# Minibinder design against a DUF1090 domain-containing protein

The target was a DUF1090 domain-containing protein from Enterobacteriaceae.

Target sequence: MKYRIFLALGLLSLSAGAFASTPCQEKEQDIQREIHYAEKHHNQSRIDGLNKALREVKSSCSDSKLRADHQKKIAEQKEEVAERRHDLDEAKNKGDADKISKREHKLAEAQEQLKALESRDY

Starting binder: DEPEDRLERLREQAPQTRENAAEQVREVFNAGGGEEQVERIEEKADAQLAVLRAQKRQIRSQQ

Here is the predicted structure of the unmutated complex.
């Protein structure tokens, strides 16, 4: 699973894309927003790193690769949800109230992550 | 040590691995590094996650 700039750049990975934005265009926009923020805070080392990343994305980003990577993330998260469901079912069969509560929380977290992944194209 | 407890410990390591990688990526940009360094961090995290999945699979096969 790739944890590219989107995870490191932001509070929640909320899609701000307009209609017709491609995955590579959204990645460029995210980097550009981070550059603007770093400029306002005069963080020159971070500006340099983000400009380097922007040039690398402009030269080599592939929409199809980002979409394929995203589908892999979704598949892996679906497996996580299934595992958490199994754990909850076991706790319910044993009637362990503390484990039921903990595993409901873990399942909800996994489901929320899956929902977030499925709301985006990449 | 019960298999259920071992599985839960392994499951907790996946989000920690992801969070550690995200922090390392942020630090790469703070230090002026670029996408190449990010890709190395992500490759290492992916390998760690693959090991965790294999370990969980091994424990489940013993049940």

All structures and outcomes were computed, not measured by experiment.

Design 1. With Asn30→Glu and Arg60→Leu applied, predicted binding stayed about level with the template (the best design so far, here the starting binder). On binder helix 1, Glu30 replaced a hydrogen bond to target Arg46 with a salt bridge and also bonded to target Asn43. On helix 2, Leu60 gave up the arginine's packing and salt bridge with target Glu83. Gain and loss may have cancelled, and neither mutation was kept.

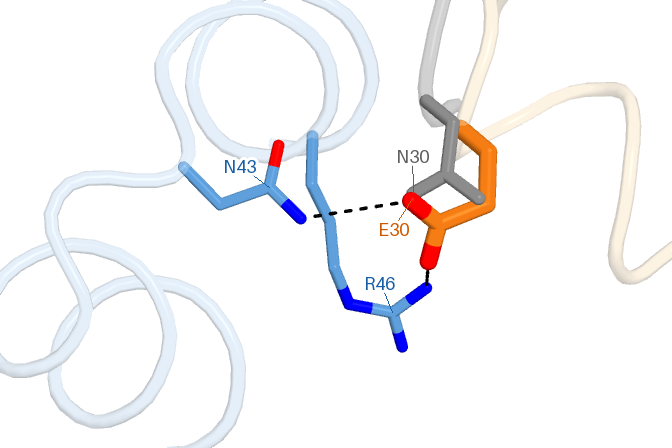
Asn30→Glu with target Asn43 and Arg46, showing the old side chain in gray, the new one in orange and target residues in blue. Throughout, dashed lines are the polar contacts of just the one model drawn; the text goes by what most predictions agree on, which may be fewer bonds.

Design 2. For Arg26→Asp and Glu35→Gln, the model expected binding to rise. Asp26 on helix 1 kept the backbone hydrogen bond to target Arg46 and added a salt bridge, replacing a like charge with a complementary one. Gln35 on helix 2 still packed against target Ala53 and Glu56 but lost the salt bridge to Lys27. Asp26 seemed the likelier contributor, though it was not tested alone. This became the template.

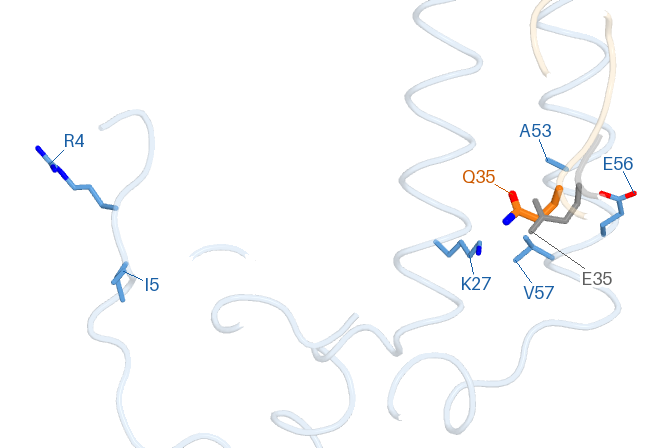
Glu35→Gln with target Lys27, Ala53, Glu56 and Val57.

Design 3. Asp46→Trp and Lys56→Arg, both in binder helix 2, left predicted binding essentially as it was. Trp46 lay against target Lys73 and Glu76, where the aspartate had made no lasting contact. Arg56 preserved the salt bridges to target Glu80 and Glu83 but lost the packing against Glu83. The added aromatic surface brought no evident net benefit, and the template stood.

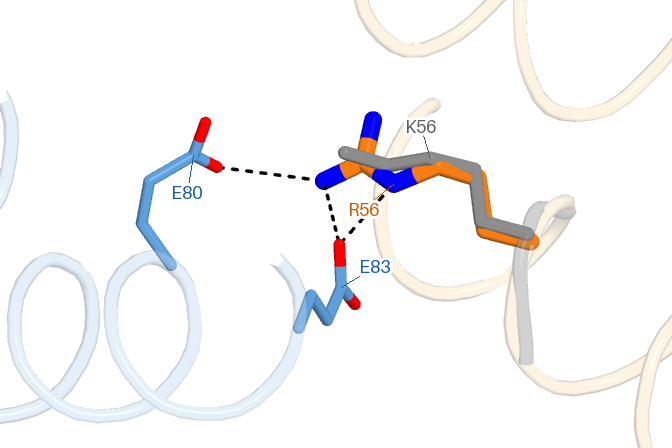
Lys56→Arg with target Glu80 and Glu83.

Design 4. Carrying Phe29→Asn and Arg53→Lys, the modelled complex appeared far less stable than the template and could not be placed reliably. Phe29 on helix 1 had covered target Arg46, Gly49, Leu50 and Ala53, a largely nonpolar patch ill suited to a small polar amide. Arg53 on helix 2 had paired with target Glu76. Since lysine retained that charge, losing the ring was the more plausible cause. Both mutations were dropped.

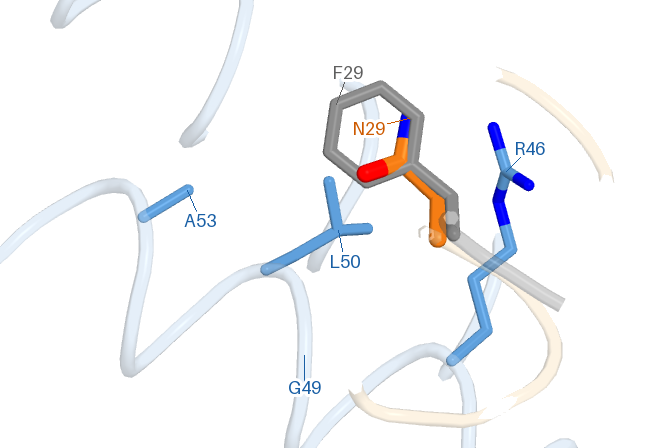
Phe29→Asn with target Arg46, Gly49, Leu50 and Ala53.

Design 5. Next came Glu8→Asp and Lys56→Asp, which were predicted to help binding. On helix 1, Asp8 kept the salt bridge to target Arg103 and added one to Lys102. On helix 2, Asp56 exchanged target Glu80 and Glu83 for a salt bridge to Arg84, although it sat near the like charge of Glu83. With both charges available, this part of the target could apparently accommodate either sign. The design became the template.

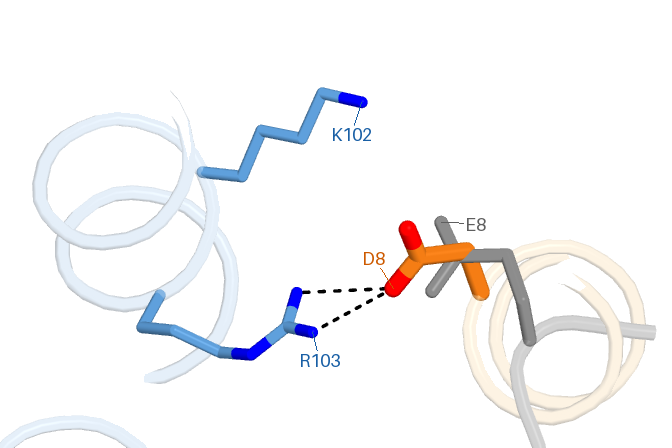
Glu8→Asp with target Lys102 and Arg103.

Design 6. Arg53→Met and Asp56→Glu, both on helix 2, left the binder weaker in the prediction. Met53 packed against target Glu80 and Glu83 but could not replace the salt bridge to Glu76, while Glu56 had the same neighbors as the aspartate. Binder Asp8 also lost target Lys102. Putting an uncharged side chain among acids may have outweighed new polar contacts elsewhere. The template was unchanged.

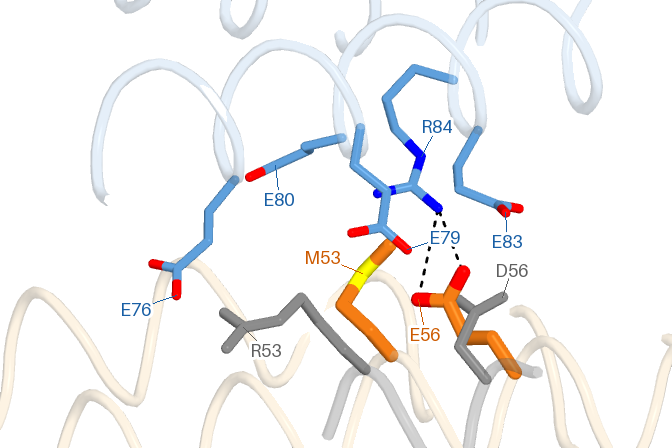
Asp56→Glu and Arg53→Met with target Glu76, Glu79, Glu80, Glu83 and Arg84.

Design 7. With Arg18→Gln, Ala31→Val and Glu36→Asp applied, predicted binding was greatly reduced, and no dependable arrangement emerged. Arg18 and Ala31 on helix 1 had only grazed the target, while Glu36 on helix 2 had made a backbone hydrogen bond to target Glu56 despite their like charges. These modest contacts did not explain so large a loss. None of the mutations was retained.

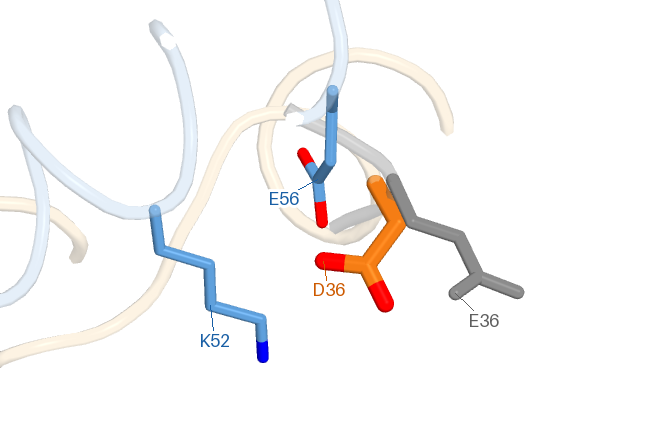
Glu36→Asp with target Lys52 and Glu56.

Design 8. For Phe29→Met and Gly34→Tyr, the model expected binding to fall sharply and found no convincing complex. Methionine was hydrophobic but lacked the flat ring that had rested on the patch around target Leu50. Gly34, in the loop between the binder's helices, had lain just beside target Gly49, Lys52, Ala53 and Glu56, where tyrosine might have been crowded or strained the turn. Either could have been responsible, and both were discarded.

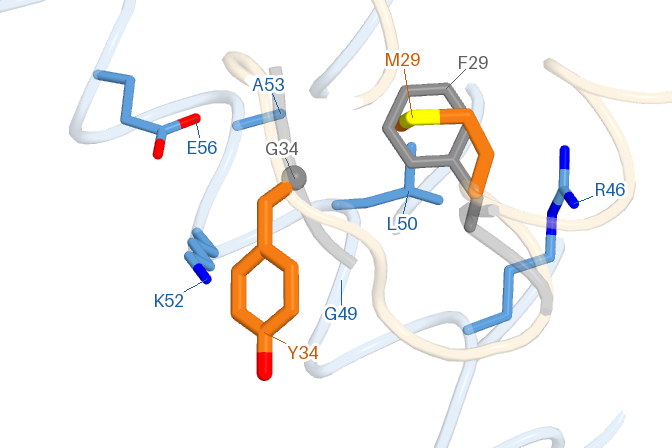
Phe29→Met and Gly34→Tyr, laid onto the earlier design's pose, with target Arg46, Gly49, Leu50, Lys52, Ala53 and Glu56.

Design 9. Asp8→Glu and Gln35→Glu, both returns to the binder's starting residues, strengthened predicted binding. Glu8 lost the aspartate's salt bridges and only brushed target Lys102. Glu35 recovered its salt bridge to target Lys27 and extended its packing to Val57, while binder Arg18, Ala21 and Ala22 settled against target Tyr3. The gain plausibly came from these added contacts. This became the template, with Asp26 and Asp56 still in place.

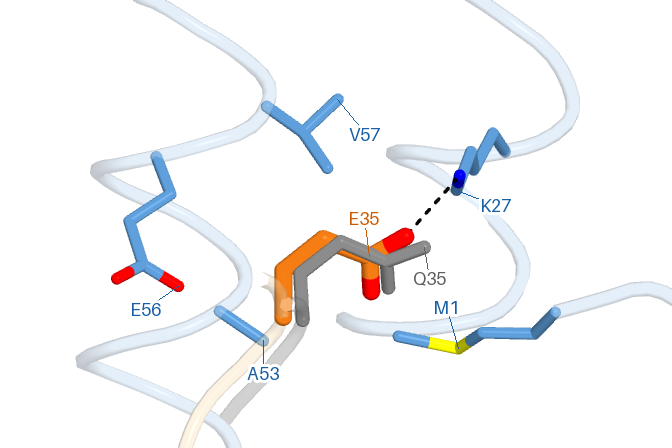
Gln35→Glu with target Lys27, Ala53, Glu56 and Val57.

Design 10. Carrying Glu35→Gln and Ala45→Lys on helix 2, the predicted complex appeared much less stable than the template. Gln35 lost target Lys27 and Val57. Lys45 abandoned the alanine's packing against target Tyr3, as did binder Arg18 and Ala21. Because Gln35 had been tolerated in design 2, the long, charged lysine disturbing the Tyr3 contact was the stronger suspect. Neither mutation was kept.

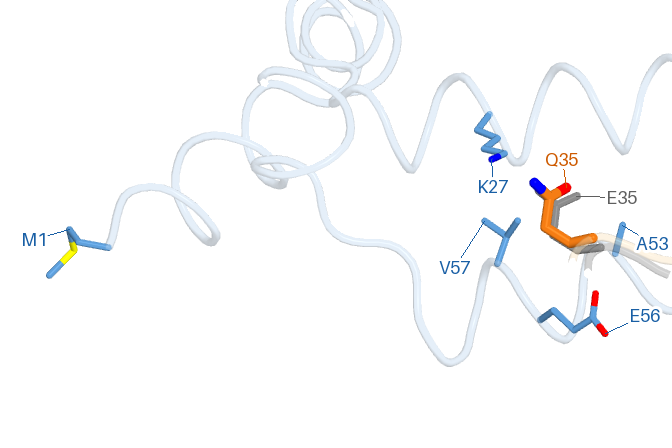
Glu35→Gln with target Lys27, Ala53, Glu56 and Val57.

Design 11. Ala21→Lys and Asn30→Asp came next, both on helix 1, and were predicted to hurt binding. Asp30 kept its bonds to target Asn43 and Ser45 and formed a salt bridge with Arg46. Lys21, however, no longer packed against target Tyr3, and binder Arg18 and Ala22 lost it too. As in design 10, a lysine replacing an alanine seemed to disrupt that nonpolar contact. The template stood.

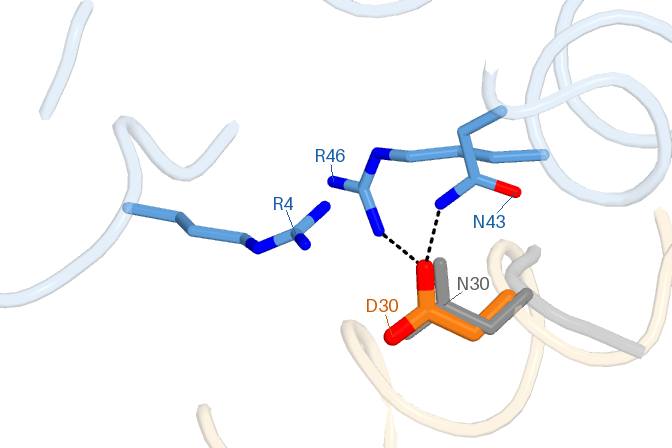
Asn30→Asp with target Arg4, Asn43 and Arg46.

Design 12. Phe29→Ile and Glu42→Ile left a far weaker binder by prediction, with no well-defined position on the target. Branched isoleucine probably could not cover the patch around target Leu50 as the ring had. On helix 2, Glu42 had packed against target Met1, Lys2 and Tyr3 and hydrogen-bonded to the backbone of Met1 and Lys2, which an isoleucine side chain could not do. Both mutations were dropped.

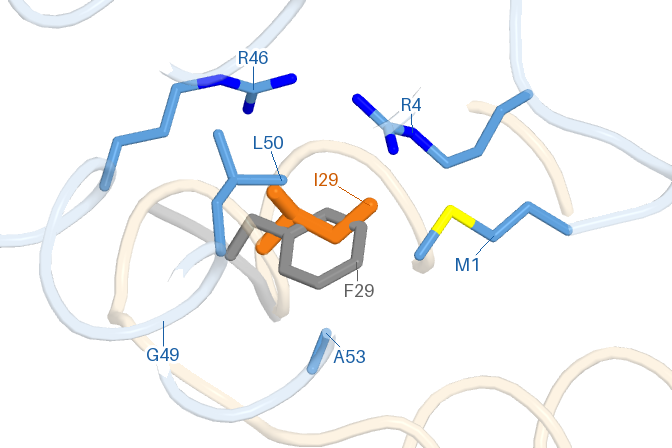
Phe29→Ile, laid onto the earlier design's pose, with target Arg46, Gly49, Leu50 and Ala53.

Design 13. With Arg18→Phe, Ala31→Leu and Asp46→Met applied, binding was predicted to be much reduced, and the binder's placement became uncertain. Arg18 had packed against target Tyr3 and Gln113, and Ala31 had skimmed Ser45. Binder Asp46 had by then formed salt bridges with target Lys2 and Lys73 and a hydrogen bond to Tyr3. Methionine would have forfeited these, though the other mutations could also have contributed. None was carried forward.

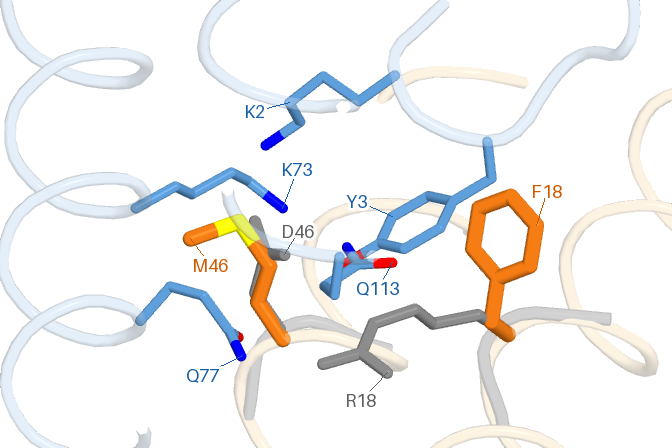
Arg18→Phe and Asp46→Met, laid onto the earlier design's pose, with target Lys2, Tyr3, Lys73 and Gln113.

Design 14. For Gly32→Gln, Glu42→Arg and Ala45→Met, the model expected binding to fall steeply and gave no trustworthy arrangement. Gly32 in the binder's loop had made a backbone hydrogen bond to target Ser45, possibly helped by glycine's flexibility. Arg42 reversed a charge that had faced target Lys2, and Met45 added bulk where alanine had met Tyr3. Their effects could not be separated, and the template remained.

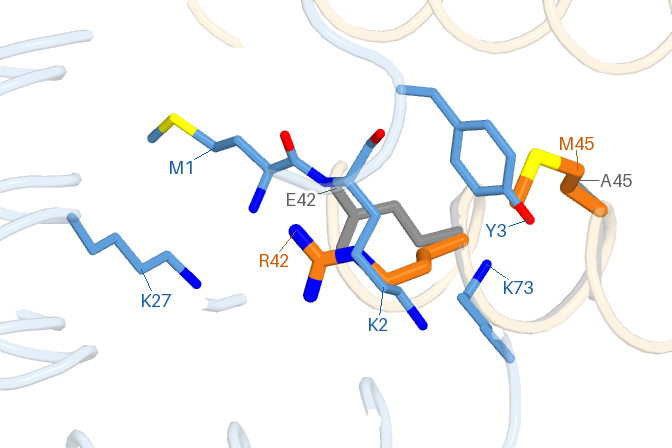
Glu42→Arg and Ala45→Met, laid onto the earlier design's pose, with target Met1, Lys2 and Tyr3.

Design 15. Glu4→Asp and Asp56→Ala in the binder greatly weakened predicted binding. Near the start of helix 1, the shorter Asp4 kept a salt bridge to target Lys99 but traded Arg103 for Lys94 and came close to the like charge of Glu90. Ala56 lost the salt bridge to target Arg84 and gained nothing lasting. Both changes may have loosened this end of the interface, and neither was kept.

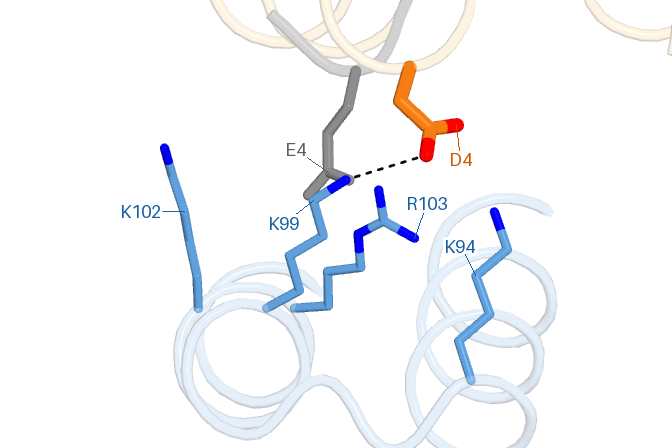
Glu4→Asp with target Lys94, Lys99 and Arg103.

Design 16. Carrying Glu4→Tyr, Pro15→Ala and Asp56→Arg, the modelled complex appeared more stable than the template. Tyr4 exchanged salt bridges to target Lys99 and Arg103 for packing against Asp87 and Arg103. Ala15, like the proline, made no lasting contact but may have steadied helix 1. Arg56 paired with target Glu83, which the aspartate would have repelled. New salt bridges also joined binder Glu8, Arg11 and Arg57 to target Arg84, Glu83 and Glu79, respectively. No mutation could be credited alone, and all were kept.

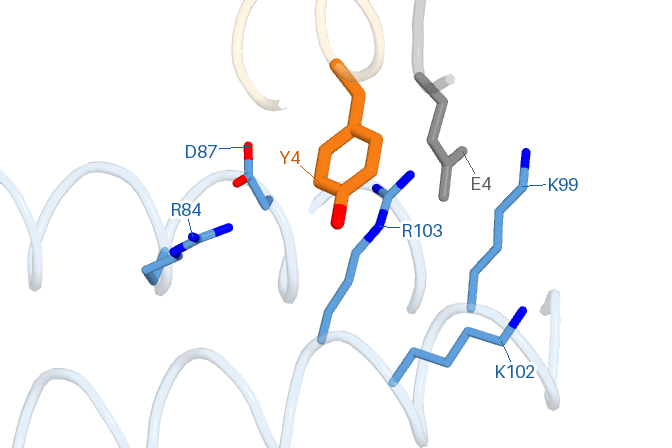
Glu4→Tyr with target Asp87, Lys99 and Arg103.

Design 16 was the best overall, with a confidently modelled interface and far better predicted binding than the start. Its net mutations were Glu4→Tyr, Pro15→Ala, Arg26→Asp and Lys56→Arg.

Final binder: DEPYDRLERLREQAAQTRENAAEQVDEVFNAGGGEEQVERIEEKADAQLAVLRAQRRQIRSQQ

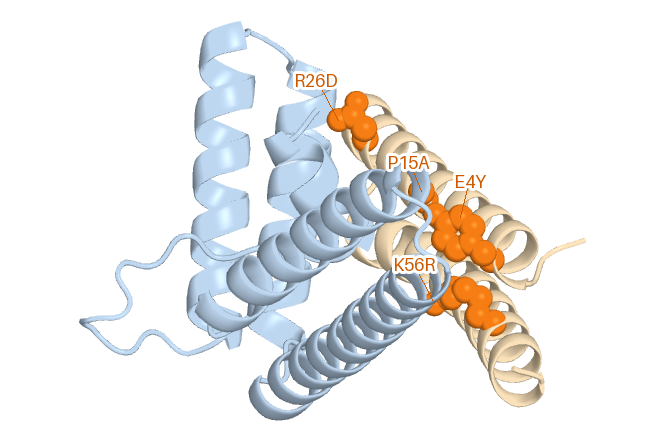
The final complex, with the target in pale blue, the binder in pale orange and side chains that differ from the start as orange spheres.

The predictions favored a binder with Phe29 on the target's Gly49, Leu50 and Ala53 patch, Asp26 and a polar residue at position 30 beside target Arg46, and Glu35 reaching target Lys27. Along the target's acidic stretch from Glu76 to Asp87, they favored arginines at binder positions 11, 53, 57 and 60, with Glu8 meeting target Arg84 and Tyr4 lying against Arg103. Position 56 accommodated either charge, with arginine in the best design.

The changes to avoid were inferred from mutations made in combination. Predicted binding fell whenever Phe29 or Arg53 was replaced, loop Gly32 or Gly34 was enlarged, or Glu42 lost its acid. It also fell whenever a longer side chain replaced Ala21, Ala31 or Ala45, or Arg18 was changed.